The target was an ArsR family transcriptional regulator from Kribbella, possibly represented here by a single domain. Its binding site lay along a β-strand, flanked by helices and loops, with which an 85-residue minibinder paired. All structures and outcomes were computed rather than measured, and may be mistaken.

Target sequence: MDNSLAERLARLERRLAALESTASTARSPVITADAVLESLREQVSPPGAVLSAGTVTLPTTGLVEWQNAHPTADLLEADWSTRASALAALANPIRLKLLQQILAGRTSVTALGEVEGLGTSGQIYHHLRHLTAEGWLHTPTRATYTIPTPRLPALLTLLTALTP

Starting binder: DKEVEAKFKFDEDEPGVLIVEIDGKEAENPASLSNVPSFEWYRVADTGEIKMKARFEFEGKLYEAKVEREPYSDEIKGKLLELKQ

Here is the predicted structure of the unmutated complex.
């Protein structure tokens, strides 16, 4: 207890001092792209890393935050072909609309069937099974489809990257 | 790689900071980009759910921690591996 508290206090004091030294130059509490990239450059050596992060509030989950960093060397060494089926599950306008409606709170086939343009109940069920099989949905209770919390950062990050 | 006994805490004031105690010592900067390590974490504020995977260096050794806390739980479950260099 004593040693752990002293170390925690010292860490907090260093963080406070760093915050105080930069606060006089701050114009806004908003994190800028410059600050994130500068921090990454200072801490990572070539060939670098890729970072993604988010702070979102959704009606279904409340506040969810994440941060992921992967060295470039690890990304380049990985087998990218194993990711193809998960990506293919998203490559369909109906399945993307279904995911969007599920995040908005329409989590049953009946509720989804009330949305124009999604097809018949049988077609909707087929799409939901496909998304479930590839890990984009799960059924925490019978007849309810939701996005697993661990996959939510990946989905939102992918959609950000695909924004025109 | 070998499993090492450790105690885990999350820094409730700074999301993404994992505190790892190894042999009675806290690891310095356990969720850090030093030596190009990797990390992944997410949290759900309202439920207290956290899941984290991080690589870090401590006293010349490389470690990988996998740590989680279930929604609405005080229990932290974790595993620490000492990685071969």
């Amino acid at each position: 207890m004593d040693n752990s508290l002293a170390e925690r206090l010292a860490r907090l004091e260093r963080r406070l001092a760093a915050l105080e030294s930069t606060a006089s130059t701050a114009r806004s509490p908003v994190i800028t792209a410059d600050a994130v990239l500068e921090s990454l450059r200072e801490q990572v050596s070539p060939p670098g890393a890729v970072l993604s992060a988010g702070t979102v509030t959704l009606p279904t989950t409340g506040l969810v935050e994440w941060q992921n960093a992967h060295p470039t060397a690890d990304l380049l060494e990985a087998d990218w072909s194993t990711r193809a089926s998960a990506l293919a599950a998203l490559a369909n306008p109906i399945r993307l609309k279904l995911l969007q409606q599920i995040l908005a709170g329409r989590t049953s086939v009946t509720a989804l069937g009330e949305v124009e343009g999604l097809g018949t109940s049988g077609q909707i069920y087929h799409h939901l099974r496909h998304l479930t099989a590839e890990g984009w949905l799960h059924t925490p209770t019978r007849a309810t489809y939701t996005i697993p919390t661990p996959r939510l950062p990946a989905l939102l990050t992918l959609l950000t990257a695909l924004t025109p | 790689d070998k499993e090492v006994e450790a105690k885990f805490k999350f820094d409730e004031d700074e999301p993404g900071v994992l505190i790892v105690e190894i042999d009675g010592k806290e690891a310095e900067n356990p969720a850090s980009l030093s030596n190009v390590p990797s990390f992944e974490w997410y949290r759900v504020a309202d439920t207290g759910e956290i899941k984290m995977k991080a690589r870090f260096e401590f006293e010349g050794k490389l470690y990988e921690a996998k740590v989680e806390r279930e929604p609405y739980s005080d229990e932290i479950k974790g595993k620490l591996l000492e990685l071969k260099q």

Initially, binder Phe39, Trp41, Arg43 and Ala45, in and just beyond the fourth strand, formed backbone hydrogen bonds with target Ala69, Gln67, Glu65 and Leu63, respectively. Each mutant was made from, and compared with, the best design so far, termed the parent. All mutations were in the binder.

## Mutant 1

Combining p.Leu33Arg with p.Glu40Pro was predicted to impair binding severely. Loop residue Leu33 had rested against target Gln43, while Glu40 contacted target Asn68 and hydrogen-bonded to His70. The mutant could not be placed reliably. Proline may have distorted the pairing strand, although the arginine could also have contributed.

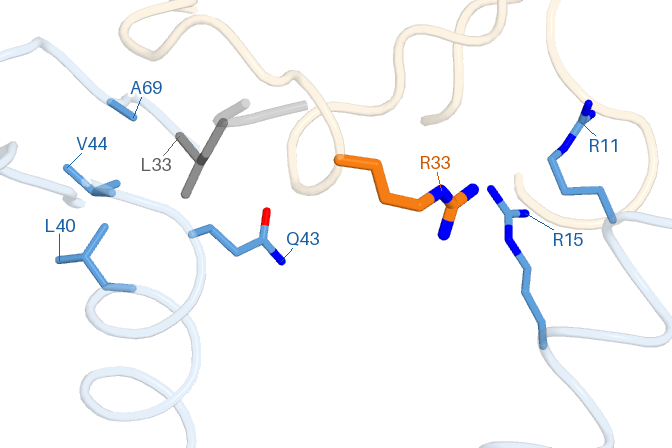
p.Leu33Arg overlaid on the parent pose near target Leu40 and Gln43, with the old side chain gray, the new one orange and target residues blue. The close-ups each come from a single predicted structure, whose polar contacts are dashed; the description keeps to bonds found in a majority of the models.

## Mutant 2

With p.Glu14Asp and p.Val17Ala, the modelled interaction was essentially unchanged. Neither loop position made persistent target contact before or after, which probably explains why shorter side chains were tolerated. The parent was retained.

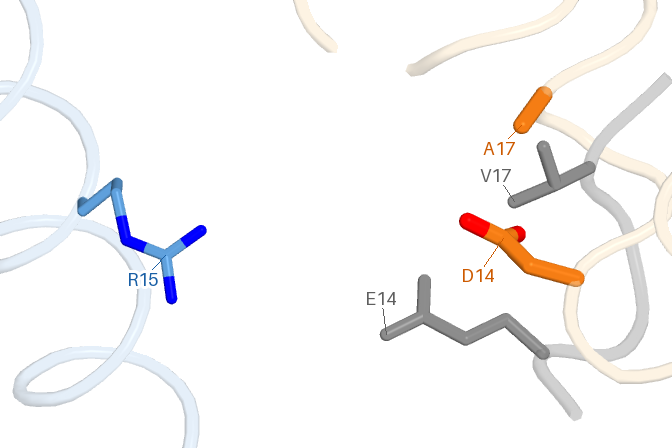
p.Glu14Asp and p.Val17Ala, shown with target Arg15.

## Mutant 3

The mutant carrying p.Trp41Tyr and p.Arg43Asp was far inferior by the score. Trp41 had lain across target Glu65, Trp66 and Gln67, and Arg43 had formed a salt bridge with target Glu65. No dependable complex emerged, plausibly because a smaller ring covered less of the strand while aspartate turned charge attraction into repulsion.

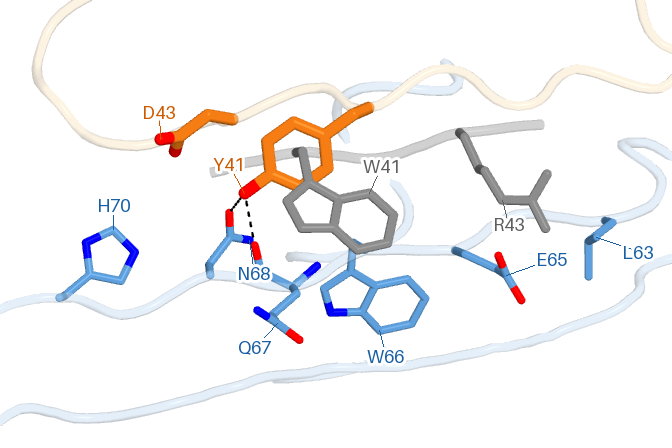
p.Trp41Tyr and p.Arg43Asp with target Glu65, Trp66 and Gln67.

## Mutant 4

The modelled interaction became much weaker with p.Asp11Trp and p.Asp46Ile, and the binding geometry was uncertain. Both mutations replaced loop charges with hydrophobic groups. However, Asp11 had no stable target contact and Asp46 only grazed target Thr61 and Gly62, so the contacts did not explain the loss.

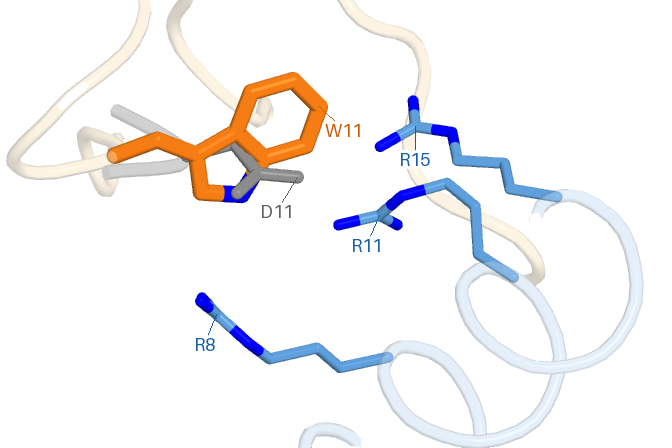
p.Asp11Trp overlaid on the parent pose, with target Arg8, Arg11 and Arg15.

## Mutant 5

Together, p.Val36Ala and p.Ala45Val were predicted to improve binding. Shortening loop residue 36 removed its contact with target Val44. Val45 preserved the backbone hydrogen bond and packing with target Leu63, and the binder's own Val44 gained contact with target Thr61. Valine, being β-branched, may have steadied the extended backbone at the strand's end, although neither mutation was tested alone. This mutant became the parent.

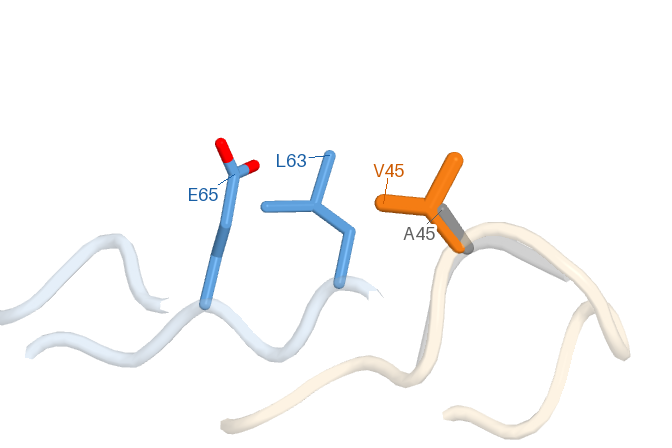
p.Ala45Val with target Leu63 and Glu65.

## Mutant 6

Introducing p.Pro37Leu and p.Phe39Arg greatly weakened the modelled interaction. Loop residue Pro37 had met target Pro71, and Phe39 had covered target Gln67 to Ala69. The mutant had no convincing placement, perhaps because it lost both a rigid approach to the strand and a flat aromatic surface on it.

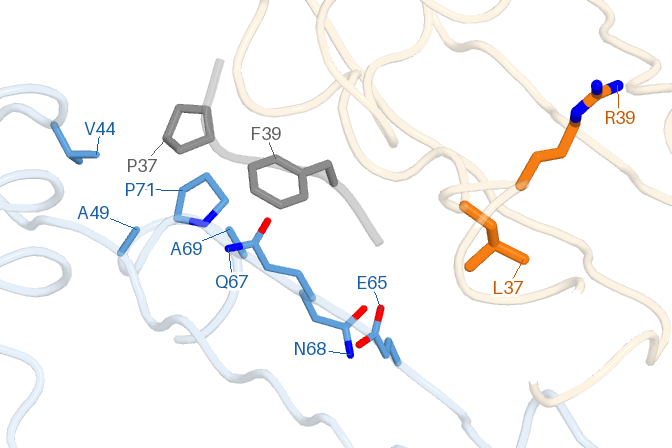
p.Pro37Leu and p.Phe39Arg overlaid on the parent pose, with target Gln67, Ala69 and Pro71.

## Mutant 7

The combination of p.Asn29Ile and p.Leu33Phe was superior by the score. Position 29, in the third strand, had no lasting target contact in either form. Leu33 had touched target Leu40, Gln43 and Leu51, whereas Phe33 reached target Leu40, Gln43, Val44 and Ala69. The broader ring probably suited this largely nonpolar patch, though an indirect contribution from Ile29 remained possible. Both mutations were carried forward in the new parent.

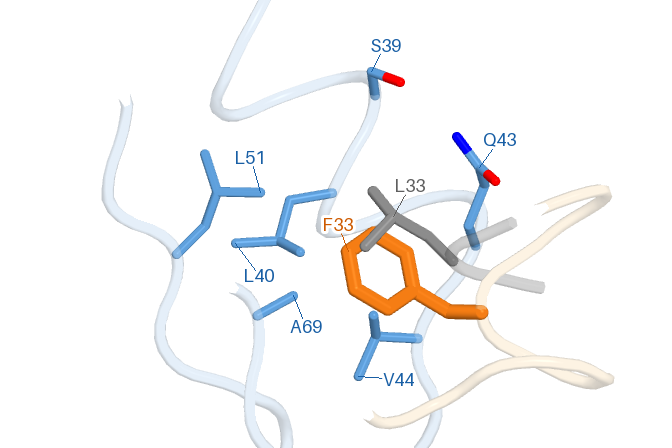
p.Leu33Phe among target Leu40, Gln43, Val44, Leu51 and Ala69.

## Mutant 8

Predicted binding was impaired by p.Phe33Tyr with p.Val45Gly. Tyr33 kept the ring's contacts, adding target Ala49 and a backbone hydrogen bond to target Gln43. Gly45 retained its backbone bond to target Leu63 but had no side chain to lay against it. The contacts of binder Pro37 and Val44 also disappeared, as did the Trp41 side-chain hydrogen bond, suggesting a general loosening to which glycine's flexibility may have contributed.

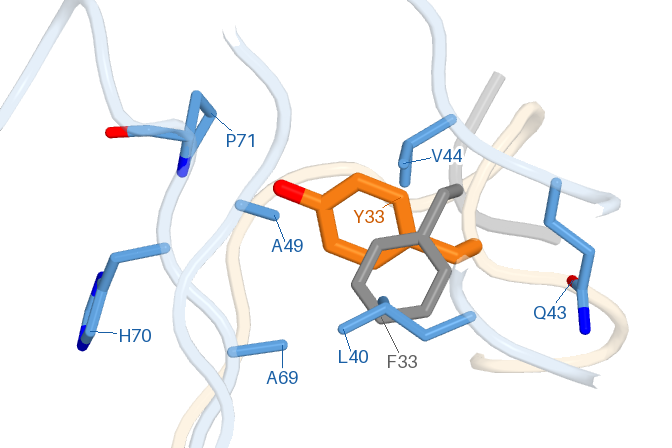
p.Phe33Tyr with target Leu40, Gln43, Val44, Ala49 and Ala69.

## Mutant 9

With p.Glu40Tyr and p.Val44Ile, the design was inferior by the score. Tyr40 exchanged its interactions with target His70 for contact with Pro153 and a hydrogen bond to the Pro150 backbone. Ile44 additionally reached target Val64 and Thr149, and binder Tyr42 and Glu49 gained hydrogen bonds to that threonine. These additions apparently did not offset the losses, which included the contact between binder Pro37 and target Pro71.

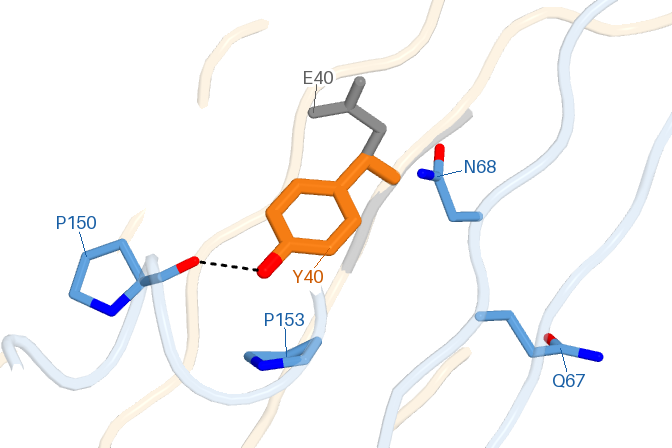
p.Glu40Tyr near target Asn68, Pro150 and Pro153, with the parent overlaid on the mutant pose.

## Mutant 10

Pairing p.Phe33Ile with p.Trp41Leu made the modelled interaction much weaker. Ile33 touched the same target residues as phenylalanine. Leu41 maintained backbone pairing but lost the indole's packing across target Glu65 to Gln67 and its hydrogen bond to Gln67, the likelier source of the decline. Binder Pro37 also lost its contact, and new backbone hydrogen bonds from binder Ala31, Ser34 and Leu41 did not compensate.

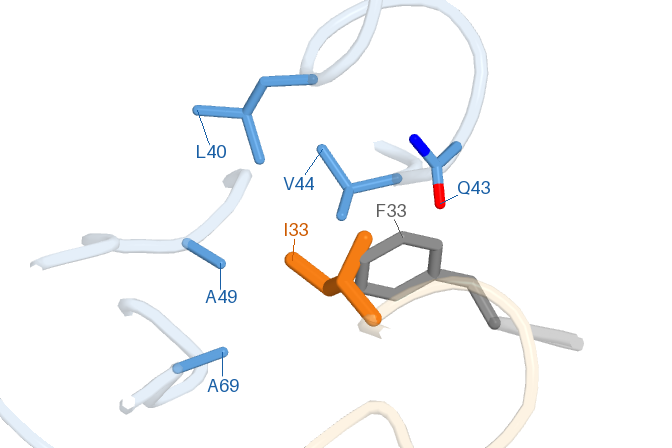
p.Phe33Ile near target Leu40, Gln43, Val44 and Ala69, with the parent overlaid on the mutant pose.

## Mutant 11

The mutations p.Glu40Leu and p.Val44Thr were predicted to impair binding greatly. Leu40 still touched target Asn68 but lost both packing and hydrogen bonding with His70, and binder Pro37 parted from target Pro71. Since Thr44 preserved contact with target Thr61, removal of the carboxylate facing the histidine seemed the more plausible cause.

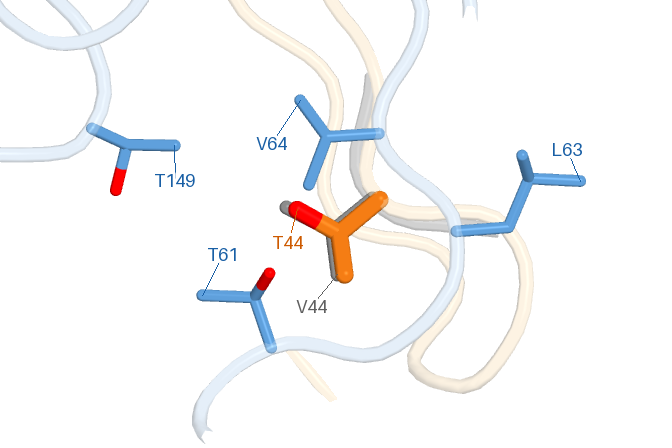
p.Val44Thr with target Thr61, Leu63, Val64 and Thr149.

## Mutant 12

After p.Phe33Leu and p.Pro37Glu, the modelled interaction grew weaker. The restored leucine gained a backbone hydrogen bond to target Gln43 but fell short of Ala69, and Glu37 scarcely reached target Pro71. Reduced nonpolar packing along this binder loop offered a reasonable explanation.

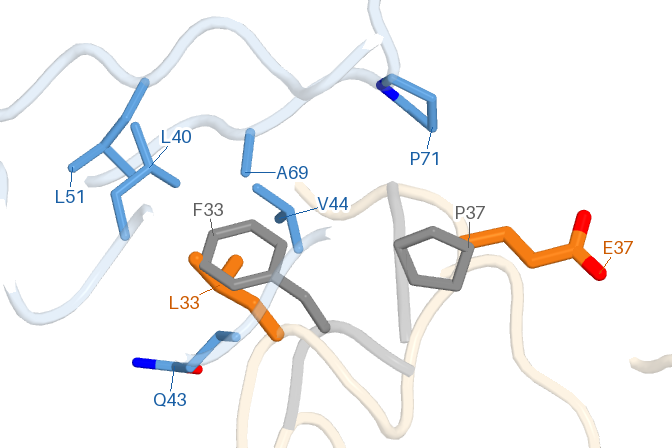
p.Phe33Leu and p.Pro37Glu with target Gln43, Ala69 and Pro71.

## Mutant 13

By the score, p.Pro15Tyr with p.Tyr42Pro was far inferior to the parent. Loop residue Pro15 had made no consistent target contact, whereas Tyr42 had bridged target Trp66 and the helical residues Thr149 and Pro150. No reliable arrangement was found. Proline at position 42 removed the aromatic ring and probably disturbed the strand as well.

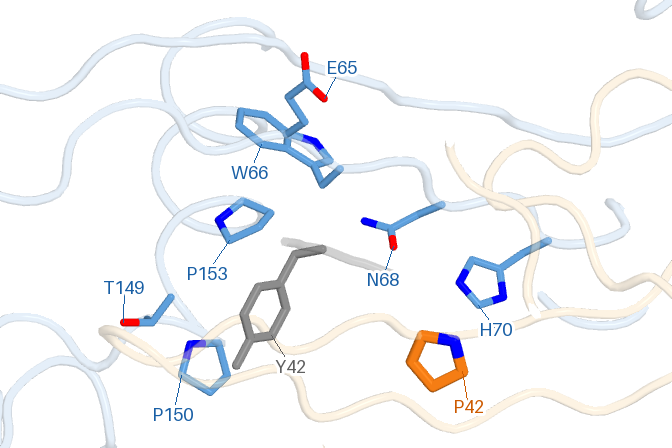
p.Tyr42Pro overlaid on the parent pose, with target Trp66, Thr149 and Pro150.

## Mutant 14

Combining p.Pro37Phe and p.Phe39Asp sharply impaired predicted binding and left the complex poorly defined. Pro37 had contacted target Pro71, and Phe39 had lain against target Gln67 and Ala69. As in mutant 6, losing the proline and placing a charge at position 39 may both have mattered, but their effects could not be separated.

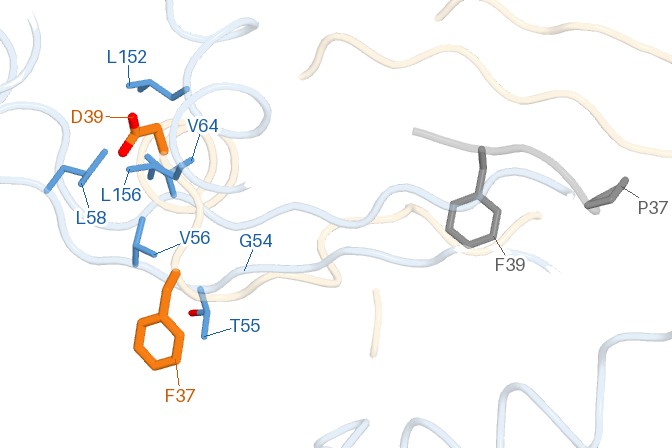
p.Pro37Phe and p.Phe39Asp overlaid on the parent pose, with target Val56, Leu58 and Val64.

## Mutant 15

The pair p.Arg43Pro and p.Asp46Lys produced a much weaker modelled interaction, without a trustworthy binding geometry. Asp46 had only brushed target Gly62, but Arg43 had engaged target Glu65 through both backbone and side chain. Proline lacks an amide hydrogen and a positive charge, so it probably compromised strand pairing along with the salt bridge.

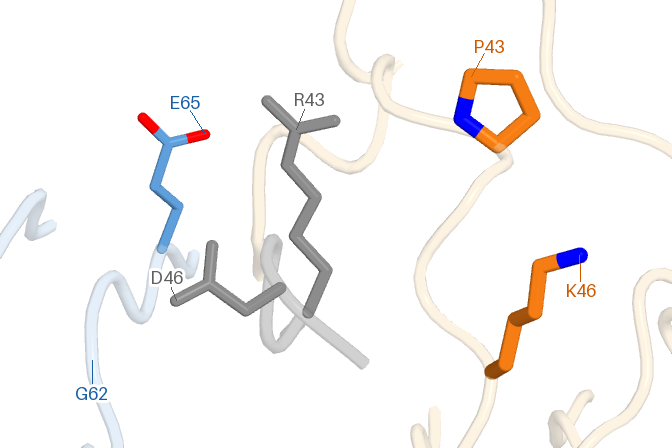
p.Arg43Pro and p.Asp46Lys overlaid on the parent pose, with target Gly62 and Glu65.

## Mutant 16

The design bearing p.Pro37His and p.Trp41Tyr was greatly inferior by the score. His37 made only marginal contact with target Pro71. Tyr41 kept backbone pairing and contact with target Trp66, but lost packing against Glu65 and Gln67 and the side-chain hydrogen bond to the latter. Although other contacts formed with target Gln67 and Asn68, the result suggested that aromatic character alone might not replace the indole.

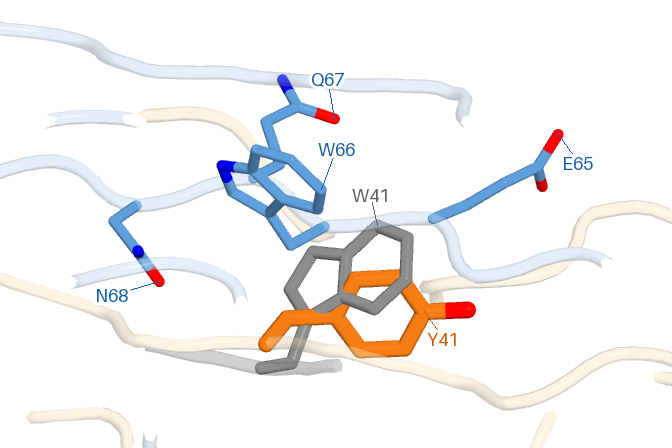
p.Trp41Tyr with target Glu65, Trp66, Gln67 and Asn68.

## Mutant 17

Introducing p.Ser38Asp and p.Val44Leu was predicted to impair binding. Unlike the loosely engaged serine, Asp38 hydrogen-bonded to target His70 and packed against Pro71, but it approached the like charge of target Asp74. Leu44 moved from target Thr61 to Val64 and Thr149. Despite gains along the strand, binder Phe33 lost target Gln43 and Ala69, and binder Pro37 lost target Pro71. Repulsion and poorer loop packing may have outweighed the additions.

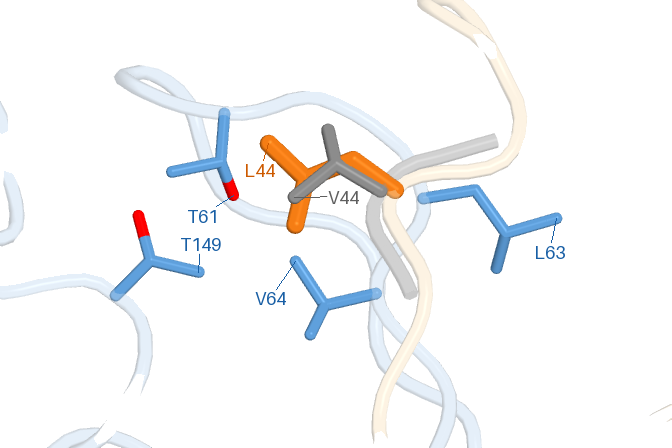
p.Val44Leu with target Thr61, Val64 and Thr149.

## The preferred interface

The best design overall was mutant 7, which carried p.Asn29Ile, p.Leu33Phe, p.Val36Ala and p.Ala45Val. It was superior to the starting binder by the score, and its interface was predicted with confidence.

Final binder: DKEVEAKFKFDEDEPGVLIVEIDGKEAEIPASFSNAPSFEWYRVVDTGEIKMKARFEFEGKLYEAKVEREPYSDEIKGKLLELKQ

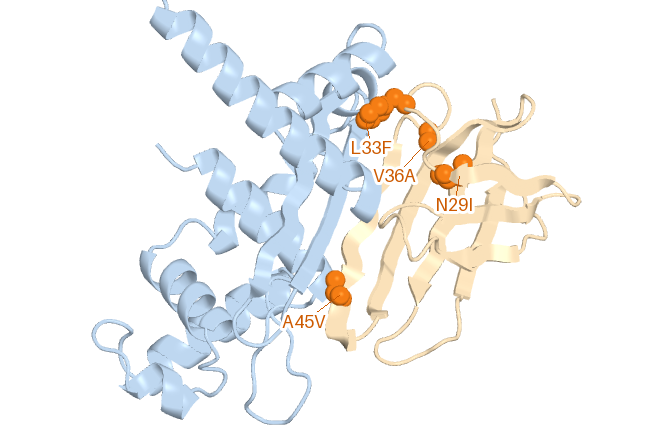
The final complex, with the target pale blue, the binder pale orange and side chains differing from the start as orange spheres.

Because mutations came in pairs, individual preferences remained inferences. The predictions favored a binder strand paired with target Leu63 to Ala69 through positions 39, 41, 43 and 45. Its preferred side chains were phenylalanine at 39 and tryptophan at 41 to cover the target strand, glutamate at 40 for target His70, tyrosine at 42 between target Trp66 and Pro150, and arginine at 43 opposite target Glu65. Nonpolar residues completed both ends: binder Phe33 on the patch around target Leu40, binder Pro37 against target Pro71, and valines at 44 and 45 against target Thr61 and Leu63.

The predictions disfavored designs with proline within the pairing strand, glycine at its end, a charge at 39, a smaller residue at 41, or acidic groups near target Glu65 or Asp74. Additional contacts brought no predicted benefit when the binder's packing against target Pro71 was lost in exchange.